# Nanobody design against a bacterial HTH hxlR-type domain-containing protein

Target sequence: MAATKSFTRSPCAVANSLDIVGDKWSLLVVRDLLHGKRTYGELADSPERIPTNILADRLKRLEDAGIVTSTPYQQRPVRYAYTLTSKGKDLGDVLLAFVRWGKRHIPGTVVLGEAKAEGKRTTRKPATRRARRKRGS

Starting nanobody, numbered sequentially along the chain: QVQLVESGGGLVQAGGSLRLSCAASGYTDSLNRMGWYRQAPGKERELVAGILLIVGLKYYADSVKGRFTISRDNAKNTVYLQMNSLKPEDTAVYYCAAGRRGSDSLDYWGQGTQVTVSS

Co-folded model of the target and the binder:
Amino acid sequence: MAATKSFTRSPCAVANSLDIVGDKWSLLVVRDLLHGKRTYGELADSPERIPTNILADRLKRLEDAGIVTSTPYQQRPVRYAYTLTSKGKDLGDVLLAFVRWGKRHIPGTVVLGEAKAEGKRTTRKPATRRARRKRGS
Amino acid sequence: QVQLVESGGGLVQAGGSLRLSCAASGYTDSLNRMGWYRQAPGKERELVAGILLIVGLKYYADSVKGRFTISRDNAKNTVYLQMNSLKPEDTAVYYCAAGRRGSDSLDYWGQGTQVTVSS
């Protein structure tokens, strides 16, 4: 058992959680890890365009907080894969609360990855409602 | 390539139940996200329920929470939507959608199955 707890601002759980993930980037990194991104390059290629120095800092802070762990997958040069701990996976419910609140109150927001349904699913014609993307190639 | 096929739609009285199935086929090893969307006439398509396949995290829209349950077969490749206590406002075409691990997109969509709830 810990003998004494010392809190930065107060014993409020919300306040202490914000001290760890209360910036504009940390929970987006967690989101991308939940979505299956693992390498630094994958995380840097985020829709919000997280700056490199910020990503490196946030990964370290999340690792220090026991939310993320890193494992080498390459030696020359050493490269790491990042995954969520069980503590980190529990932040999924926090993200879902943001999703619910955001979709309800901020018009036009989507769950990341939603696509407009106008497609060429069965027709495969380039009717070009959406920018055909070139990716996938 | 991945194909999604929905089944289980139909006509049901208010208060009744239906179970939708979404079978994924093709190269399904990379899928991480699957979900159910619905679109009523004249309305925008909306996410009803979703699941992250690797971690099992589930999402429900407020309008269906407590009435609908998303689940998956442990043999994988099939996701279900159990719909209980159906209301006329649940009437819509229901679509299955899926996204690959690490993708920012839901690239695969089924053709949809009609659910009609009569009073």

All structures and effects on binding described here are a prediction model's estimates, and none was measured.

## Step 1: Gly102Leu

Gly102, in the binder's CDR3, made a backbone-to-backbone hydrogen bond with the target's His35. With leucine there, the design ranked far worse than the start, and the model could not place it reliably. Glycine permits close approach and unusual backbone angles, and a side chain may have interfered with either.

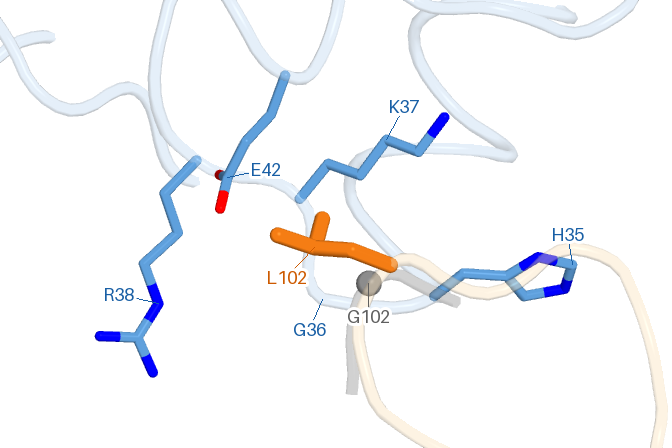
Gly102Leu laid onto the earlier pose near target His35, Gly36 and Lys37, with the old side chain gray, the new one orange and target residues blue. Throughout, dashed lines are the polar contacts of just the one model drawn; the text counts only contacts that most of the models share.

## Step 2: Arg101Tyr

The binder's neighbouring Arg101 lay against target Gly36, hydrogen-bonded to its backbone and formed a salt bridge with target Glu42. Tyrosine was predicted to diminish binding sharply, and no dependable pose emerged. A rigid, neutral ring probably could not replace arginine's charge and flexible reach.

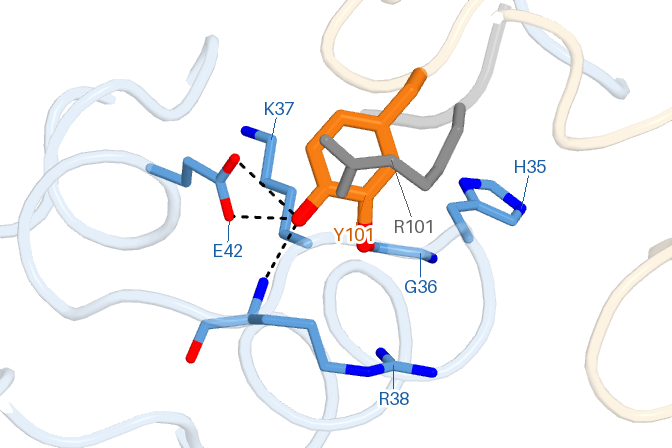
Arg101Tyr beside target Gly36, Arg38 and Glu42.

## Step 3: Tyr59Phe

Tyr59 in CDR2 rested on the target's helical residues Leu96 and Val99. Removing its hydroxyl had a strongly negative predicted effect and left the binding mode uncertain. The contacts did not explain this, since phenylalanine keeps the ring that did the packing.

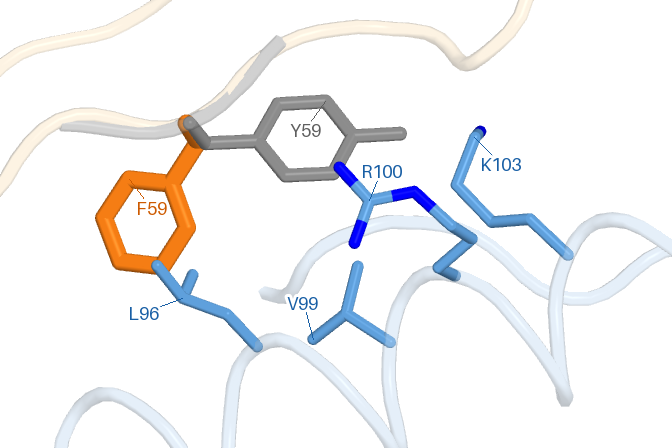
Tyr59Phe laid onto the earlier pose, near target Leu96, Val99 and Arg100.

## Step 4: Leu106Gly

Leu106 in CDR3 touched Gly113 in a target loop, and their backbones shared a hydrogen bond. The glycine variant was far inferior by the score, with no trustworthy placement. Deleting the side chain likely cost packing and loosened the backbone that presented the bond.

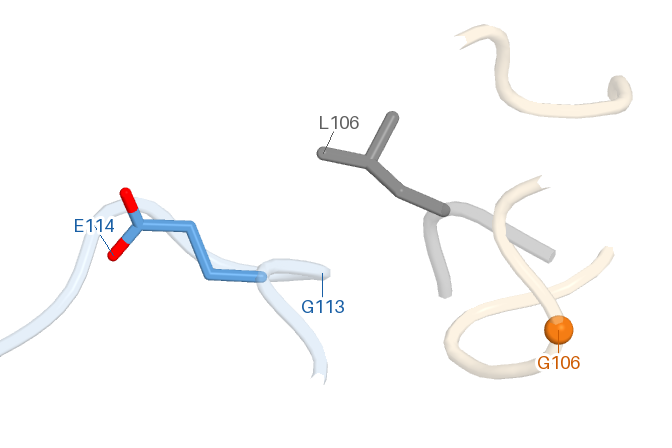
Leu106Gly laid onto the earlier pose, near target Gly113 and Glu114.

## Step 5: Asn32Arg

Asn32 in CDR1 hydrogen-bonded to the backbone of target Leu34 and His35, at the end of a helix. Arginine ranked far worse, and the model settled on no clear complex. Asparagine's short amide suits capping a helix, whereas arginine was probably too long for that geometry.

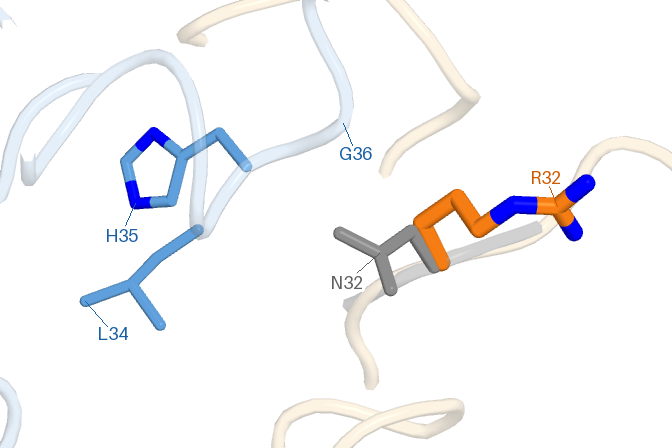
Asn32Arg laid onto the earlier pose, near target Leu34, His35 and Gly36.

## Step 6: Asp104Tyr

Asp104 in CDR3 formed a salt bridge with target Lys37, touched Pro47 and shared a backbone hydrogen bond with Gly113. It also sat near the target's like-charged Asp32. Tyrosine was predicted to boost binding, and this design became the running best.

Tyr104 hydrogen-bonded to target Arg31 and Asp32 and nestled against Asp32, His35, Pro47 and Leu112. The pose shifted: binder Leu47 replaced Tyr37 against target Glu114, and binder Leu106 lost its backbone bond to Gly113. Filling the site and relieving charge repulsion apparently outweighed the lost bonds.

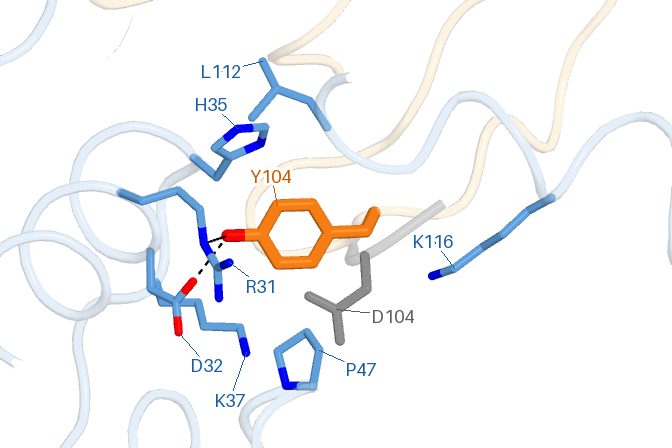
Asp104Tyr among target Arg31, Asp32, His35, Lys37, Pro47 and Leu112.

## Step 7: Leu52Arg

Leu52 in CDR2 leaned on target Leu34 and His35. Arginine, introduced alongside Tyr104, was greatly inferior to the running best by the score and yielded no reliable pose. A long, charged side chain was probably a poor substitute for leucine's compact hydrophobic contact.

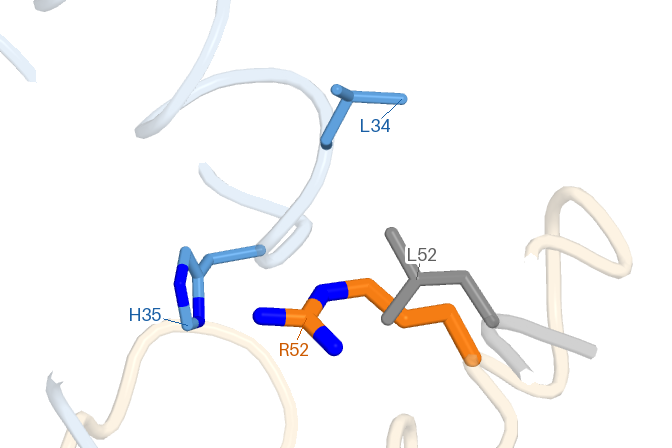
Leu52Arg next to target Leu34 and His35.

## Step 8: Ser105Thr

Ser105 in CDR3 had no lasting contact with the target. Threonine ranked about the same and was not kept. It also stayed clear of the target, although the pose moved and binder Arg101 left the vicinity of the like-charged target Arg38. The extra methyl group seemingly had little to engage.

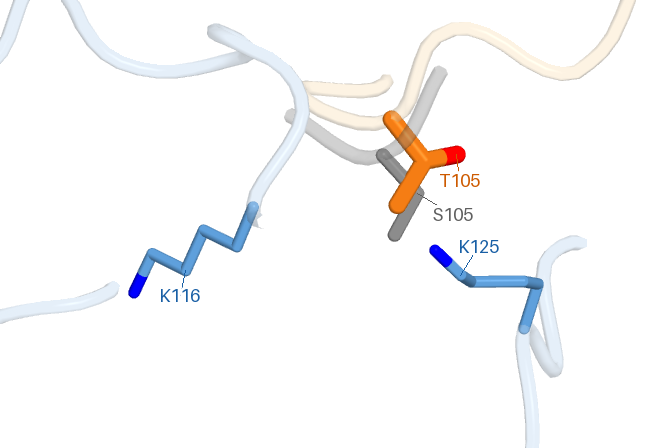
Ser105Thr with target Lys116 and Lys125.

## Step 9: Gly102Asp

In the running best, binder Gly102 still held its backbone hydrogen bond to target His35. The predicted effect of aspartate was negative. The pose shifted, and Asp102 made no persistent contact with the target. As with leucine, a side chain may have disturbed the close approach that glycine allowed.

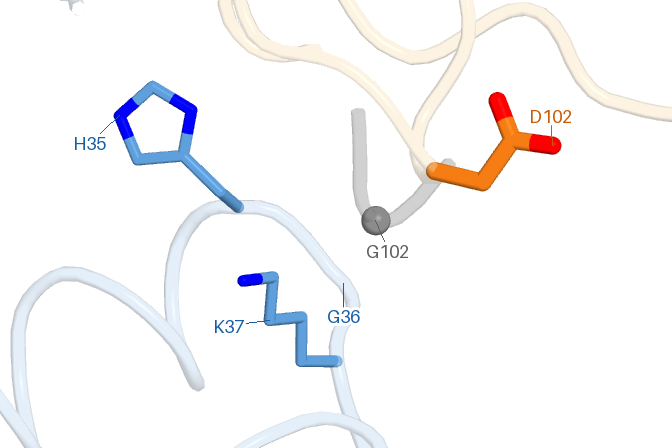
Gly102Asp near target His35, Gly36 and Lys37.

## Step 10: Arg101Phe

At this stage binder Arg101 touched target Gly36 and lay near the positively charged Arg38. Phenylalanine was predicted to diminish binding severely, and its complex could not be modelled with confidence. Removing the like-charge pairing evidently did not compensate. Together with tyrosine, this suggested that the site suited a flexible, polar side chain better than an aromatic ring.

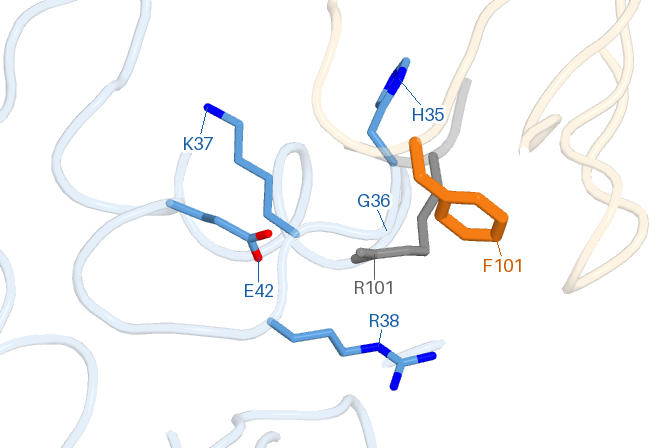
Arg101Phe laid onto the earlier pose, near target Gly36, Arg38 and Glu42.

## Step 11: Leu57Met

Leu57 in CDR2 sat against Gly92 and Leu96 on a target helix. Methionine ranked worse than the running best. It kept those contacts and reached target Leu34, while in the shifted pose binder Arg33 gained a hydrogen bond to the backbone of target Gly113. The contacts gave no clear reason for the decline, though branched leucine may fit more snugly than flexible methionine.

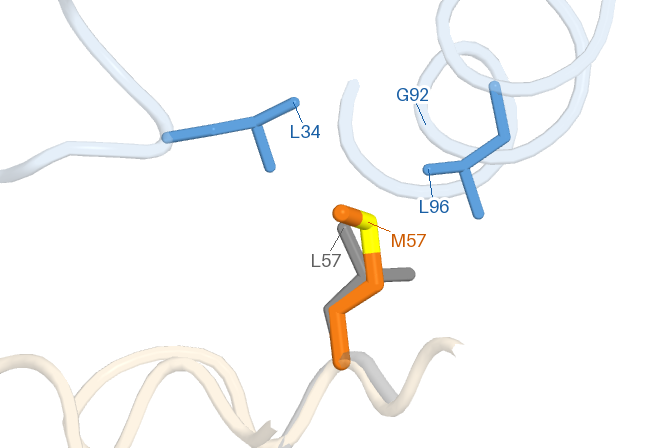
Leu57Met by target Leu34, Gly92 and Leu96, with the old binder laid onto the new pose.

## Step 12: Tyr104Glu

The binder's Tyr104 hydrogen-bonded to target Arg31 and Asp32, with its ring among Asp32, His35, Pro47 and Leu112. Glutamate had a large negative predicted effect, and no convincing pose remained. It removed the ring and presumably brought negative charge back near target Asp32, the drawback suspected for the original aspartate.

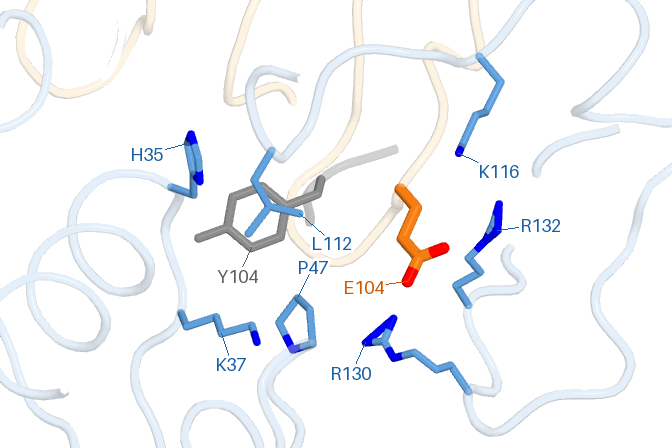
Tyr104Glu with target His35, Lys37, Pro47 and Leu112.

## Step 13: Leu52Asn

Asparagine replaced binder Leu52, which contacted target Leu34 and His35. The variant was inferior by the score. Asn52 traded that packing for a hydrogen bond to the Leu34 backbone. As the pose shifted, binder Asn32 and Arg33 gained contacts with target His35 and Gly113 respectively, but binder Tyr59 came off Leu96. Like arginine, this pointed to a preference for a hydrophobic side chain.

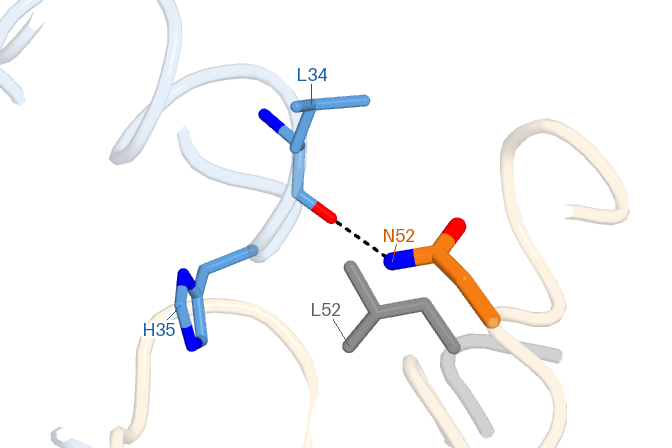
Leu52Asn beside target Leu34 and His35.

## Step 14: Arg33Tyr

Arg33 in CDR1 hydrogen-bonded to the backbone of target Leu112. Tyrosine was superior by the score, and the design carrying both Tyr33 and Tyr104 became the running best.

Tyr33 packed against Leu112 instead. The pose adjusted so that the binder's framework Tyr37 hydrogen-bonded to the Leu112 backbone and lay against Leu112 and Gly113. The likely benefit was better hydrophobic cover for this target loop, with Tyr37 taking over the polar role.

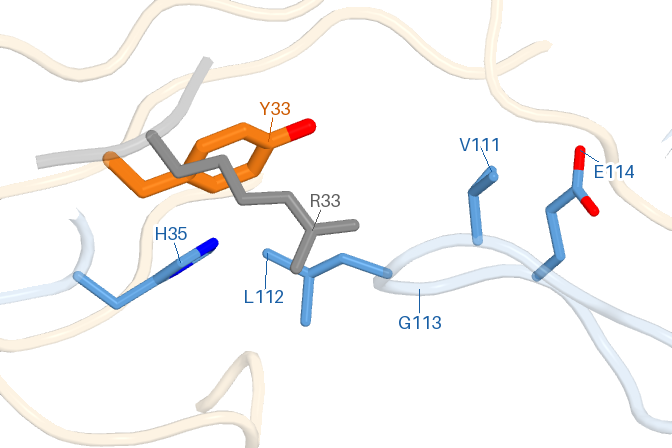
Arg33Tyr near target His35, Val111, Leu112 and Gly113.

## Step 15: Gly102Lys

Binder Gly102, still bonded through its backbone to target His35, was changed to lysine. The design ranked worse than the running best.

Lys102 kept the backbone bond, touched target Lys37 and Glu42, and formed a salt bridge with Glu42. However, binder Arg101 lost the bridge it had with Glu42 in the running best, and Tyr104 lost packing against target Asp32 and Leu112. The new bridge thus appeared merely to displace an existing one, while the added side chain unsettled CDR3.

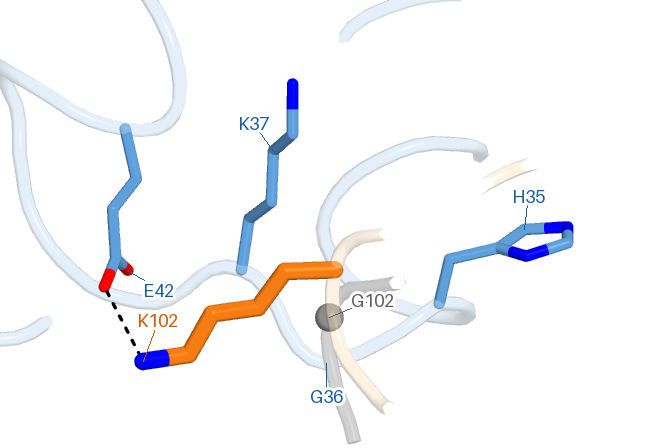
Gly102Lys near target His35, Gly36, Lys37 and Glu42.

## Step 16: Tyr59Phe

Binder Tyr59, resting on target Leu96 and Val99, was again changed to phenylalanine, now with Tyr33 and Tyr104 present. This was predicted to diminish binding, though less drastically than in step 3. Phe59 retained only Leu96, and binder Tyr104 lost packing against target Asp32 and Leu112. The hydroxyl may have helped seat the ring, but no hydrogen bond to the target accounted for its value.

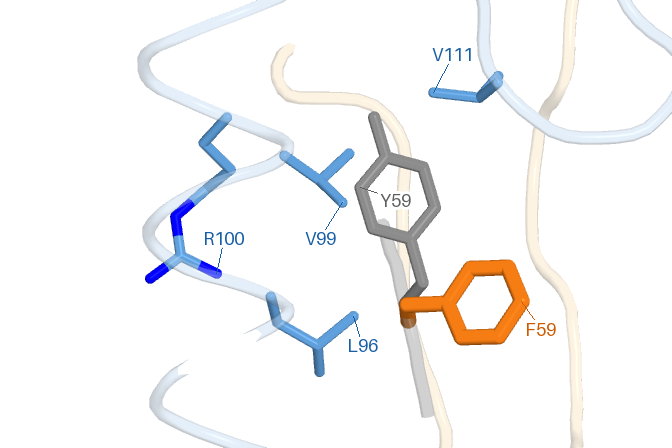
Tyr59Phe near target Leu96, Val99, Arg100 and Val111.

## The final design: Asp104Tyr and Arg33Tyr

The best design overall came from step 14 and carried these two changes. It ranked far better than the start, and its predicted interface was moderately confident.

Final sequence: QVQLVESGGGLVQAGGSLRLSCAASGYTDSLNYMGWYRQAPGKERELVAGILLIVGLKYYADSVKGRFTISRDNAKNTVYLQMNSLKPEDTAVYYCAAGRRGSYSLDYWGQGTQVTVSS

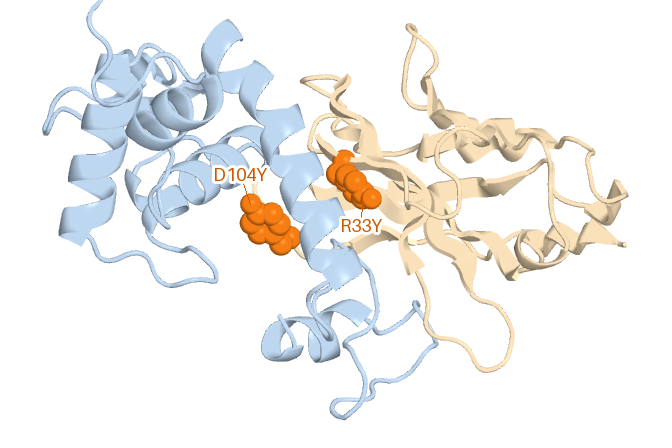
The whole final complex, with the target pale blue, the binder pale orange and the side chains that differ from the start as orange spheres.

## What the target wants from a binder

The predictions favored tyrosines around the target's Leu112. At binder position 104, a neutral ring with a hydroxyl packed among His35, Pro47 and Leu112 while bonding to Arg31 and Asp32. At position 33, a ring covered Leu112, supported by the binder's Tyr37 and Leu106. Framework Arg45 and Leu47 also held this target loop, but were not varied.

Around target Leu34 to Gly36, the predictions favored a short amide at binder position 32, leucine at 52, arginine at 101 within reach of Glu42, and glycine at 102. Along the target helix bearing Gly92, Leu96 and Val99, they preferred binder Leu57 and Tyr59 even to close relatives. Position 105 tolerated a small change without benefit.

By these predictions, the binder changes to avoid were acidic residues at 104, aromatic rings at 101, polar or charged residues at 52, arginine at 32, glycine at 106 and added side chains at 102. A new hydrogen bond or salt bridge did not improve the ranking when it came at the cost of existing packing.